# A nanobody against a saposin-like fish protein

The surface we are looking at is mostly helical, with a few stretches of loop at its edges, and it mixes hydrophobic side chains with charged ones. It belongs to a saposin B-type domain-containing protein from the fish group Percomorphaceae, and a 120-residue nanobody covers it. Every structure and binding effect you will meet here is computed, not measured.

Here is the target, possibly one domain of the full protein: MVKSNLCSFCLFLMKTLEDLLPKQRTEAAVIHLLEDICHILPPLYQRQCQDVVGKFSKTIIDAILSYATPRSICELLHLCKAMSGDCCSSATSTLQVL

And here is the starting nanobody: QVQLVESGGGLVQAGGSLRLSCAASGSISSIDTLGWYRQAPGKQREVVATSFFDGVIAYADSVKGRFTISRDNDKNTVDLQMNNLKPEDTADYYCRAFLLDPDDLGLDYWGQGTQVTVSS

Computed backbone of the complex, before any changes:
């Protein structure tokens, strides 16, 4: 099973941002880190990161302030595929993702 | 479970060099991203260098041309060669491993750190 590079970079960015934020998240702290977070990526990906962050800044900030997981944020941004899980379906009880 | 052990820190004169090493222990078949971070007293932790699984490397602007990250997947190590050290490089240096597993969960591991002091 192969993940896209965009999903992997998004998870890395959001987890890094989560690790750098103070325990109590404020809008100001989130905005400050979000403005500079793209610099942790290779130069080839920095412009795309800045475009996504700029376009979806409110969505990202609100999600972070609501303690959304890195995966949930990256699904909201359409950089990772949403995992369709039905907790009531035995056919999906295997946790392998295709 | 991954444990990261940093080594190679110490006291060095400005203009000198140090080589930091980070060994990952435990059963790891792959590490997506390895990196070095640093934290000076009273400051936020910041990224220094990152080695991505595809061989792509990123450096903080303040260390470009002076620091070199290198990765050995066979030994599960990542090293940071630090040249032309300056007093402002004084910090605790942390190794980090970020792994993506088949469930798309990011697994993030940090070492305990190694101190670097650069005297003028």

Numbering runs sequentially along each chain, with no antibody scheme. At each step, a script makes a substitution in the current lead, the best design so far, and we compare the two.

## 1. F52L

We begin with F52L in the binder's CDR2, where the phenylalanine rests against the target's F9, F12, L41 and P42. The F52L variant is predicted to bind the target worse, so F52 stays. No reliable pose emerges for us to inspect. Leucine is still hydrophobic, but it probably lacks the broad, flat face needed to span this patch.

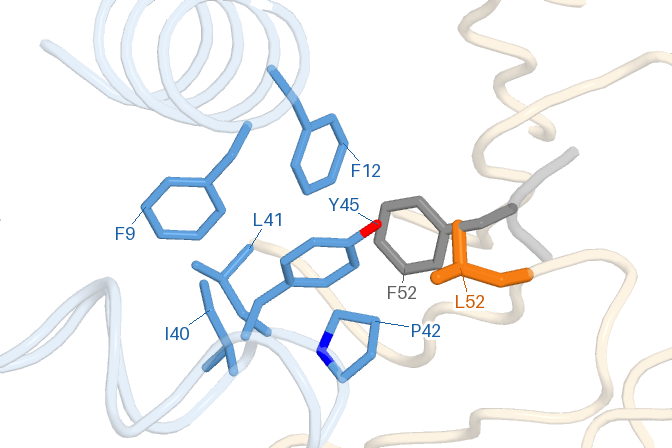
F52L beside target F9, F12, L41 and P42, with the old side chain in gray, the new one in orange and target residues in blue. Each close-up shows one of several predicted models, with close polar atoms joined by dashes; only those that persist from model to model count as bonds in the text.

## 2. L100R

Now take L100R in CDR3, where the leucine touches the target's S8 and L11. This leaves the binder's predicted hold about as it was, and we keep the current lead. The pose shifts, and the arginine lies against target K3 instead. The leucine's contacts seem to be replaceable.

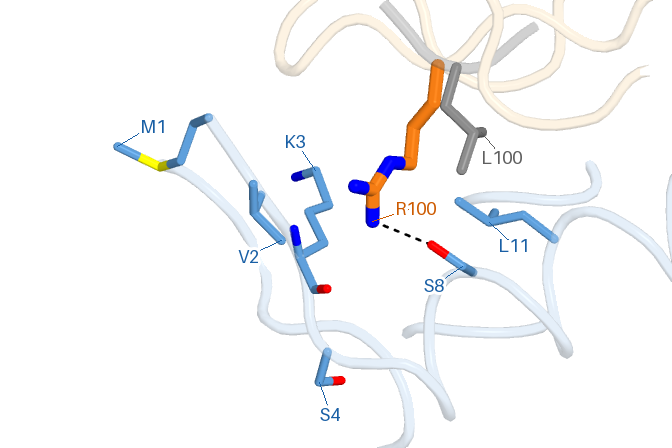
L100R with target K3, S8 and L11.

## 3. F52K

With F52K, we return to the ring that meets target F9, F12, L41 and P42. Introducing lysine sharply lowers the predicted affinity, and we discard it. Again, the pose is too uncertain to read. Lysine removes the ring, as leucine does, and also brings a charge to a greasy patch, which may explain the larger penalty.

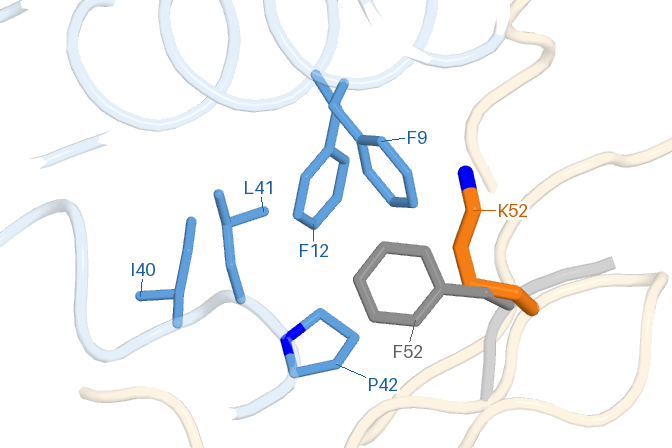
F52K laid onto the earlier design's pose, with target F9, F12, L41 and P42.

## 4. R96Y

Next comes R96Y in CDR3. The arginine lies against target F12 and T16, hydrogen bonds to T16 and forms a salt bridge with D19. If tyrosine goes in, the predicted verdict is severe impairment, so R96 remains. The variant has no dependable pose. Tyrosine can hydrogen bond, but it offers D19 no positive charge, and that is a likely cause.

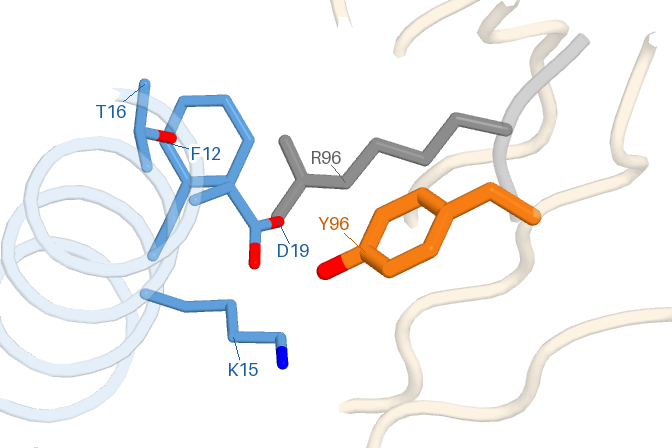
R96Y with target F12, K15, T16 and D19.

## 5. F98I

F98I replaces a CDR3 ring that sits against the target's L11, F12 and K15. This variant is expected to leave the binder less able to bind, and the current lead stands. Its placement is uncertain, but a shorter, branched side chain plausibly cannot cover the same stretch of helix.

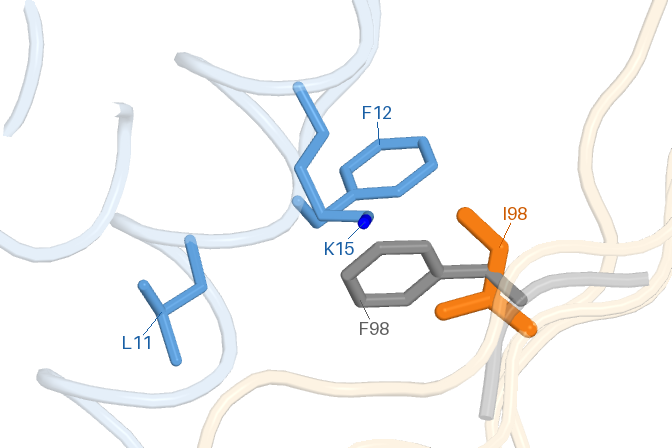
F98I with target L11, F12 and K15.

## 6. D108T

Consider D108T, also in CDR3. The aspartate touches target K15 and sits close to target D19, another negative charge. The D108T variant is predicted to bind the target better, and it becomes the current lead.

The threonine now rests against D19 and hydrogen bonds to it, while the K15 contact and the hydrogen bond from binder W110 to D19 drop out. Replacing a repelling charge with a neutral hydroxyl probably outweighs those losses.

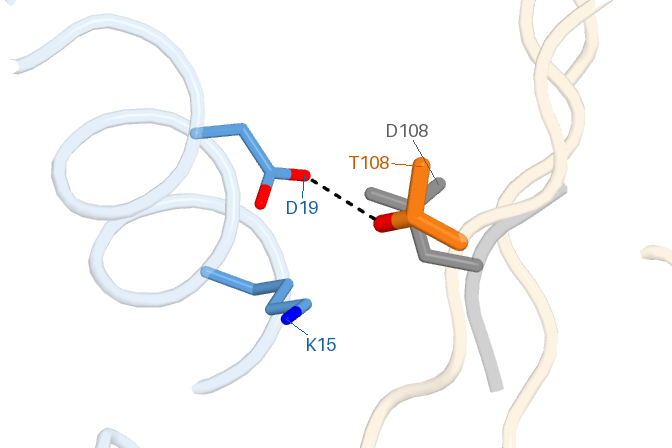
D108T with target K15 and D19.

## 7. L105D

L105D changes a CDR3 leucine that leans on target R71. The modelled hold stays much as it was, so we do not carry it forward. The aspartate touches target P70 and hydrogen bonds to the backbone of R71. Notice that a new hydrogen bond need not pay, perhaps because the aspartate gives up bonds to water to make it.

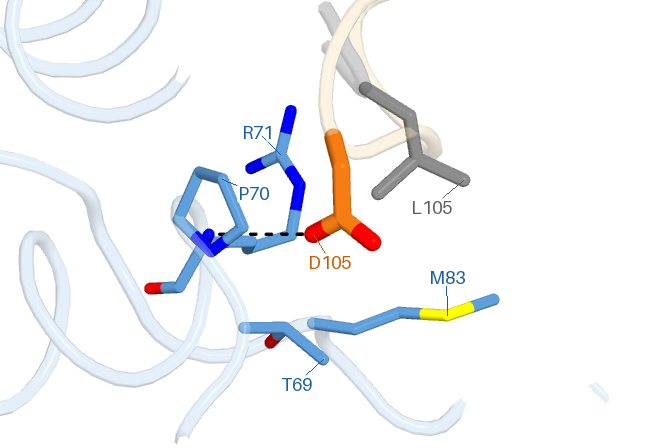
L105D with target T69, P70 and R71.

## 8. R96V

R96V takes us back to the arginine, which in the current lead hydrogen bonds to target T16 and pairs with D19. Introducing valine lowers the predicted affinity drastically, and we set it aside. No trustworthy pose is found. A large aromatic and a small aliphatic residue now fare similarly here, which suggests that arginine's charge and reach are what count.

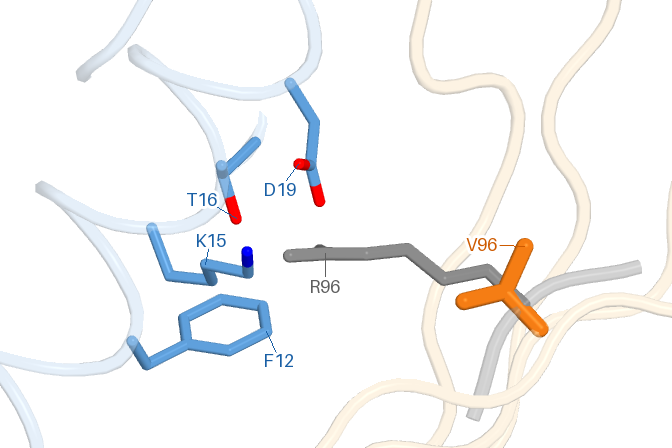
R96V with target F12, K15, T16 and D19.

## 9. V56S

In CDR2, V56S replaces a valine that touches target P42. With serine, the computed verdict is improvement, and the substitution joins D108T in the current lead. The serine touches the same proline, so the contacts do not explain the gain. A small polar residue may simply sit more comfortably here.

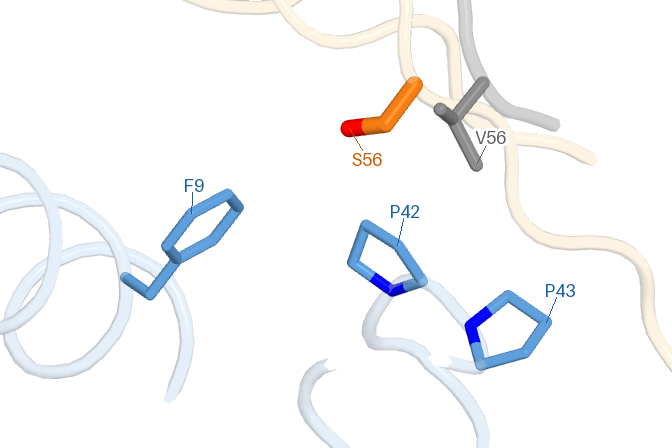
V56S with target F9, P42 and P43.

## 10. D54Y

Nearby is D54Y, where the binder's aspartate only grazes target N5, F9 and Y45. This variant is predicted to be far less able to bind, so D54 stays. The tyrosine finds no consistent partner, and binder L105 loses its contact with target R71. Those changes hardly account for so large a drop. Perhaps the aspartate supports the shape of CDR2, or the ring is too bulky.

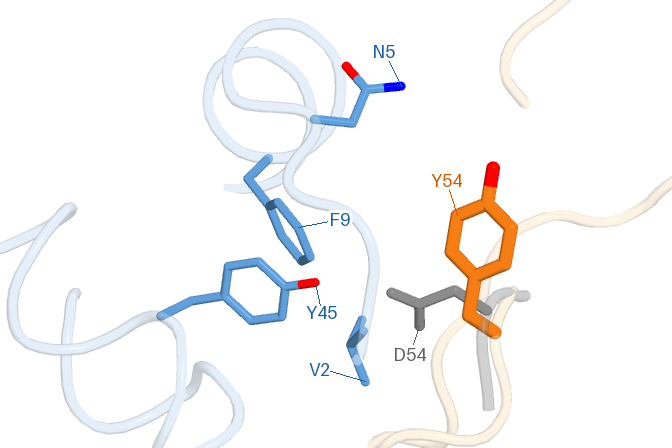
D54Y with target N5, F9 and Y45.

## 11. T33V

We move to CDR1 for T33V, where the threonine rests on target F12. The T33V variant is predicted to bind about as well, and the current lead is unchanged. Valine, similar in shape, keeps the F12 contact, although binder T50 loses its own. Making this position more hydrophobic apparently buys nothing.

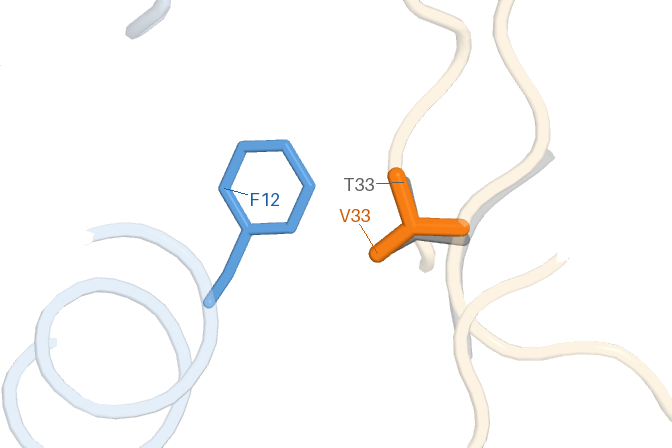
T33V with target F12.

## 12. T33D

T33D puts an aspartate in place of that same threonine on target F12. It leaves the predicted hold tighter, and the current lead takes it up alongside V56S and D108T.

The aspartate still touches F12, and binder T108 gains a contact with target K15. A carboxylate is no obvious partner for a phenyl ring, so the benefit may be indirect, and the contacts do not settle its source.

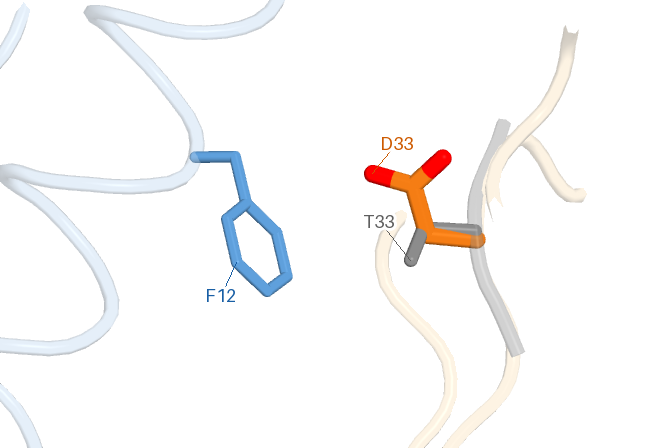
T33D with target F12.

## 13. L105D

We meet L105D again in the updated lead, where the leucine now touches target T69. Introducing it keeps the predicted affinity about level, so L105 stays.

The aspartate lies against T69 and P70 and hydrogen bonds to T69 and the backbone of R71. The backbone of binder D104 also bonds to R71, while T108 loses K15. As before, the added polar contacts may only repay the cost of shedding water.

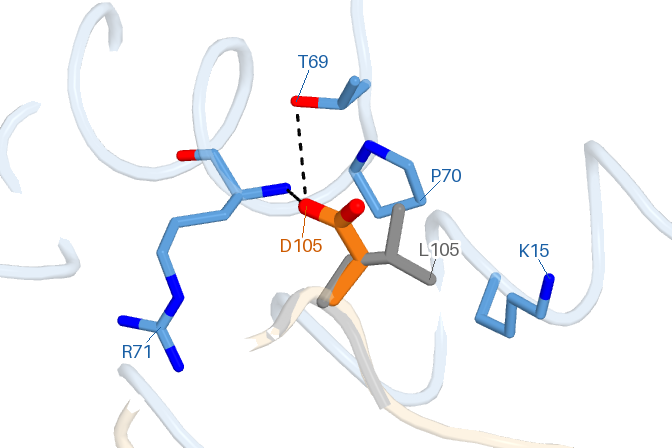
L105D with target K15, T69, P70 and R71.

## 14. L105I

L105I swaps the leucine on target T69 for its isomer. The predicted verdict is essentially no change, and we keep the current lead. The isoleucine makes no lasting contact, and binder T108 again loses target K15. Since neither adding nor removing contacts shifts the outcome, position 105 probably contributes little.

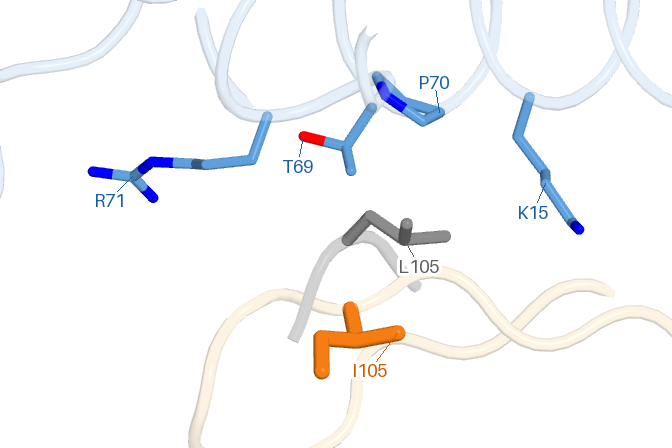
L105I with target K15, T69, P70 and R71.

## 15. T50V

Back in CDR2, T50V replaces another threonine that touches target F12. The variant is expected to be less able to bind, so we retain T50.

Valine keeps the F12 contact, binder F52 picks up target L41, and T108 loses K15. That same loss comes without a penalty in steps 13 and 14, so it is a poor explanation. The threonine's hydroxyl may have a role that these contacts do not reveal.

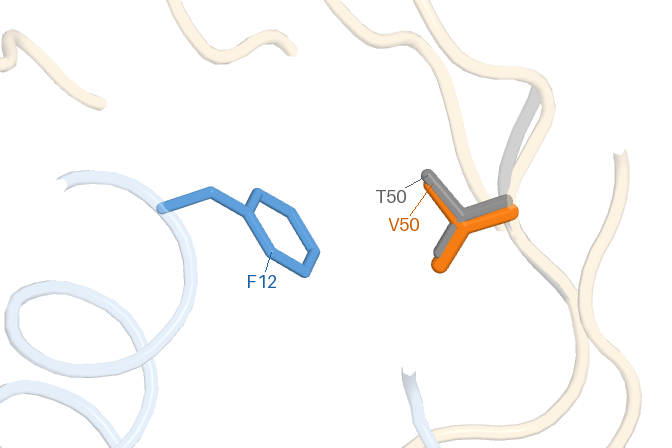
T50V with target F12.

## 16. G106P

G106P changes a CDR3 glycine that only brushes target K15. The G106P variant is predicted to bind the target better, and it becomes the current lead. The proline nestles against target L11, K15 and P70. Its ring supplies nonpolar surface where glycine has no side chain, and it may also stiffen the loop in a useful shape.

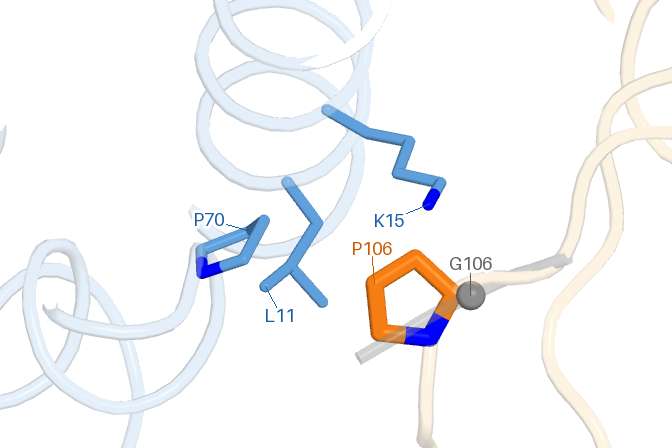
G106P with target L11, K15 and P70.

## What this target wants

Our best design carries T33D, V56S, G106P and D108T. It is predicted to bind far better than the starting nanobody, and its interface is modelled with confidence.

Here is its sequence: QVQLVESGGGLVQAGGSLRLSCAASGSISSIDDLGWYRQAPGKQREVVATSFFDGSIAYADSVKGRFTISRDNDKNTVDLQMNNLKPEDTADYYCRAFLLDPDDLPLTYWGQGTQVTVSS

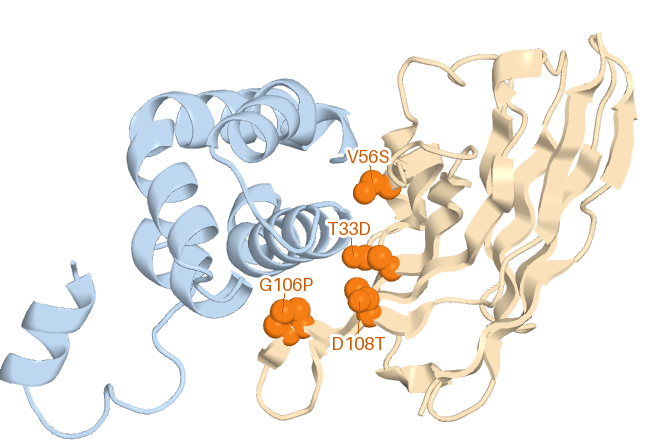
The whole final complex, with the target in pale blue, the binder in pale orange and side chains that differ from the start as orange spheres.

So what should you take away? The predictions favor aromatic rings at binder positions 52 and 98, flanking target F12. F52 also reaches F9 and P42, while F98 covers L11 and K15. Around target D19, they favor arginine at 96 for the salt bridge and a neutral hydrogen-bonding residue, threonine, at 108. Proline at 106 adds packing against L11, K15 and P70.

For less clear reasons, they prefer aspartate at 33, threonine at 50 and serine at 56. Positions 100 and 105 tolerate the substitutions tried, without gaining from them. Framework residues, including Y37, R45 and V47, cover target L20 and I40, but their importance is untested.

The predictions argue against trading either ring for an aliphatic side chain, placing lysine in the hydrophobic patch, removing R96 or leaving a negative charge at 108 beside D19. They also discourage tyrosine at 54 and valine at 50, so a more hydrophobic side chain is not automatically a better one on this surface.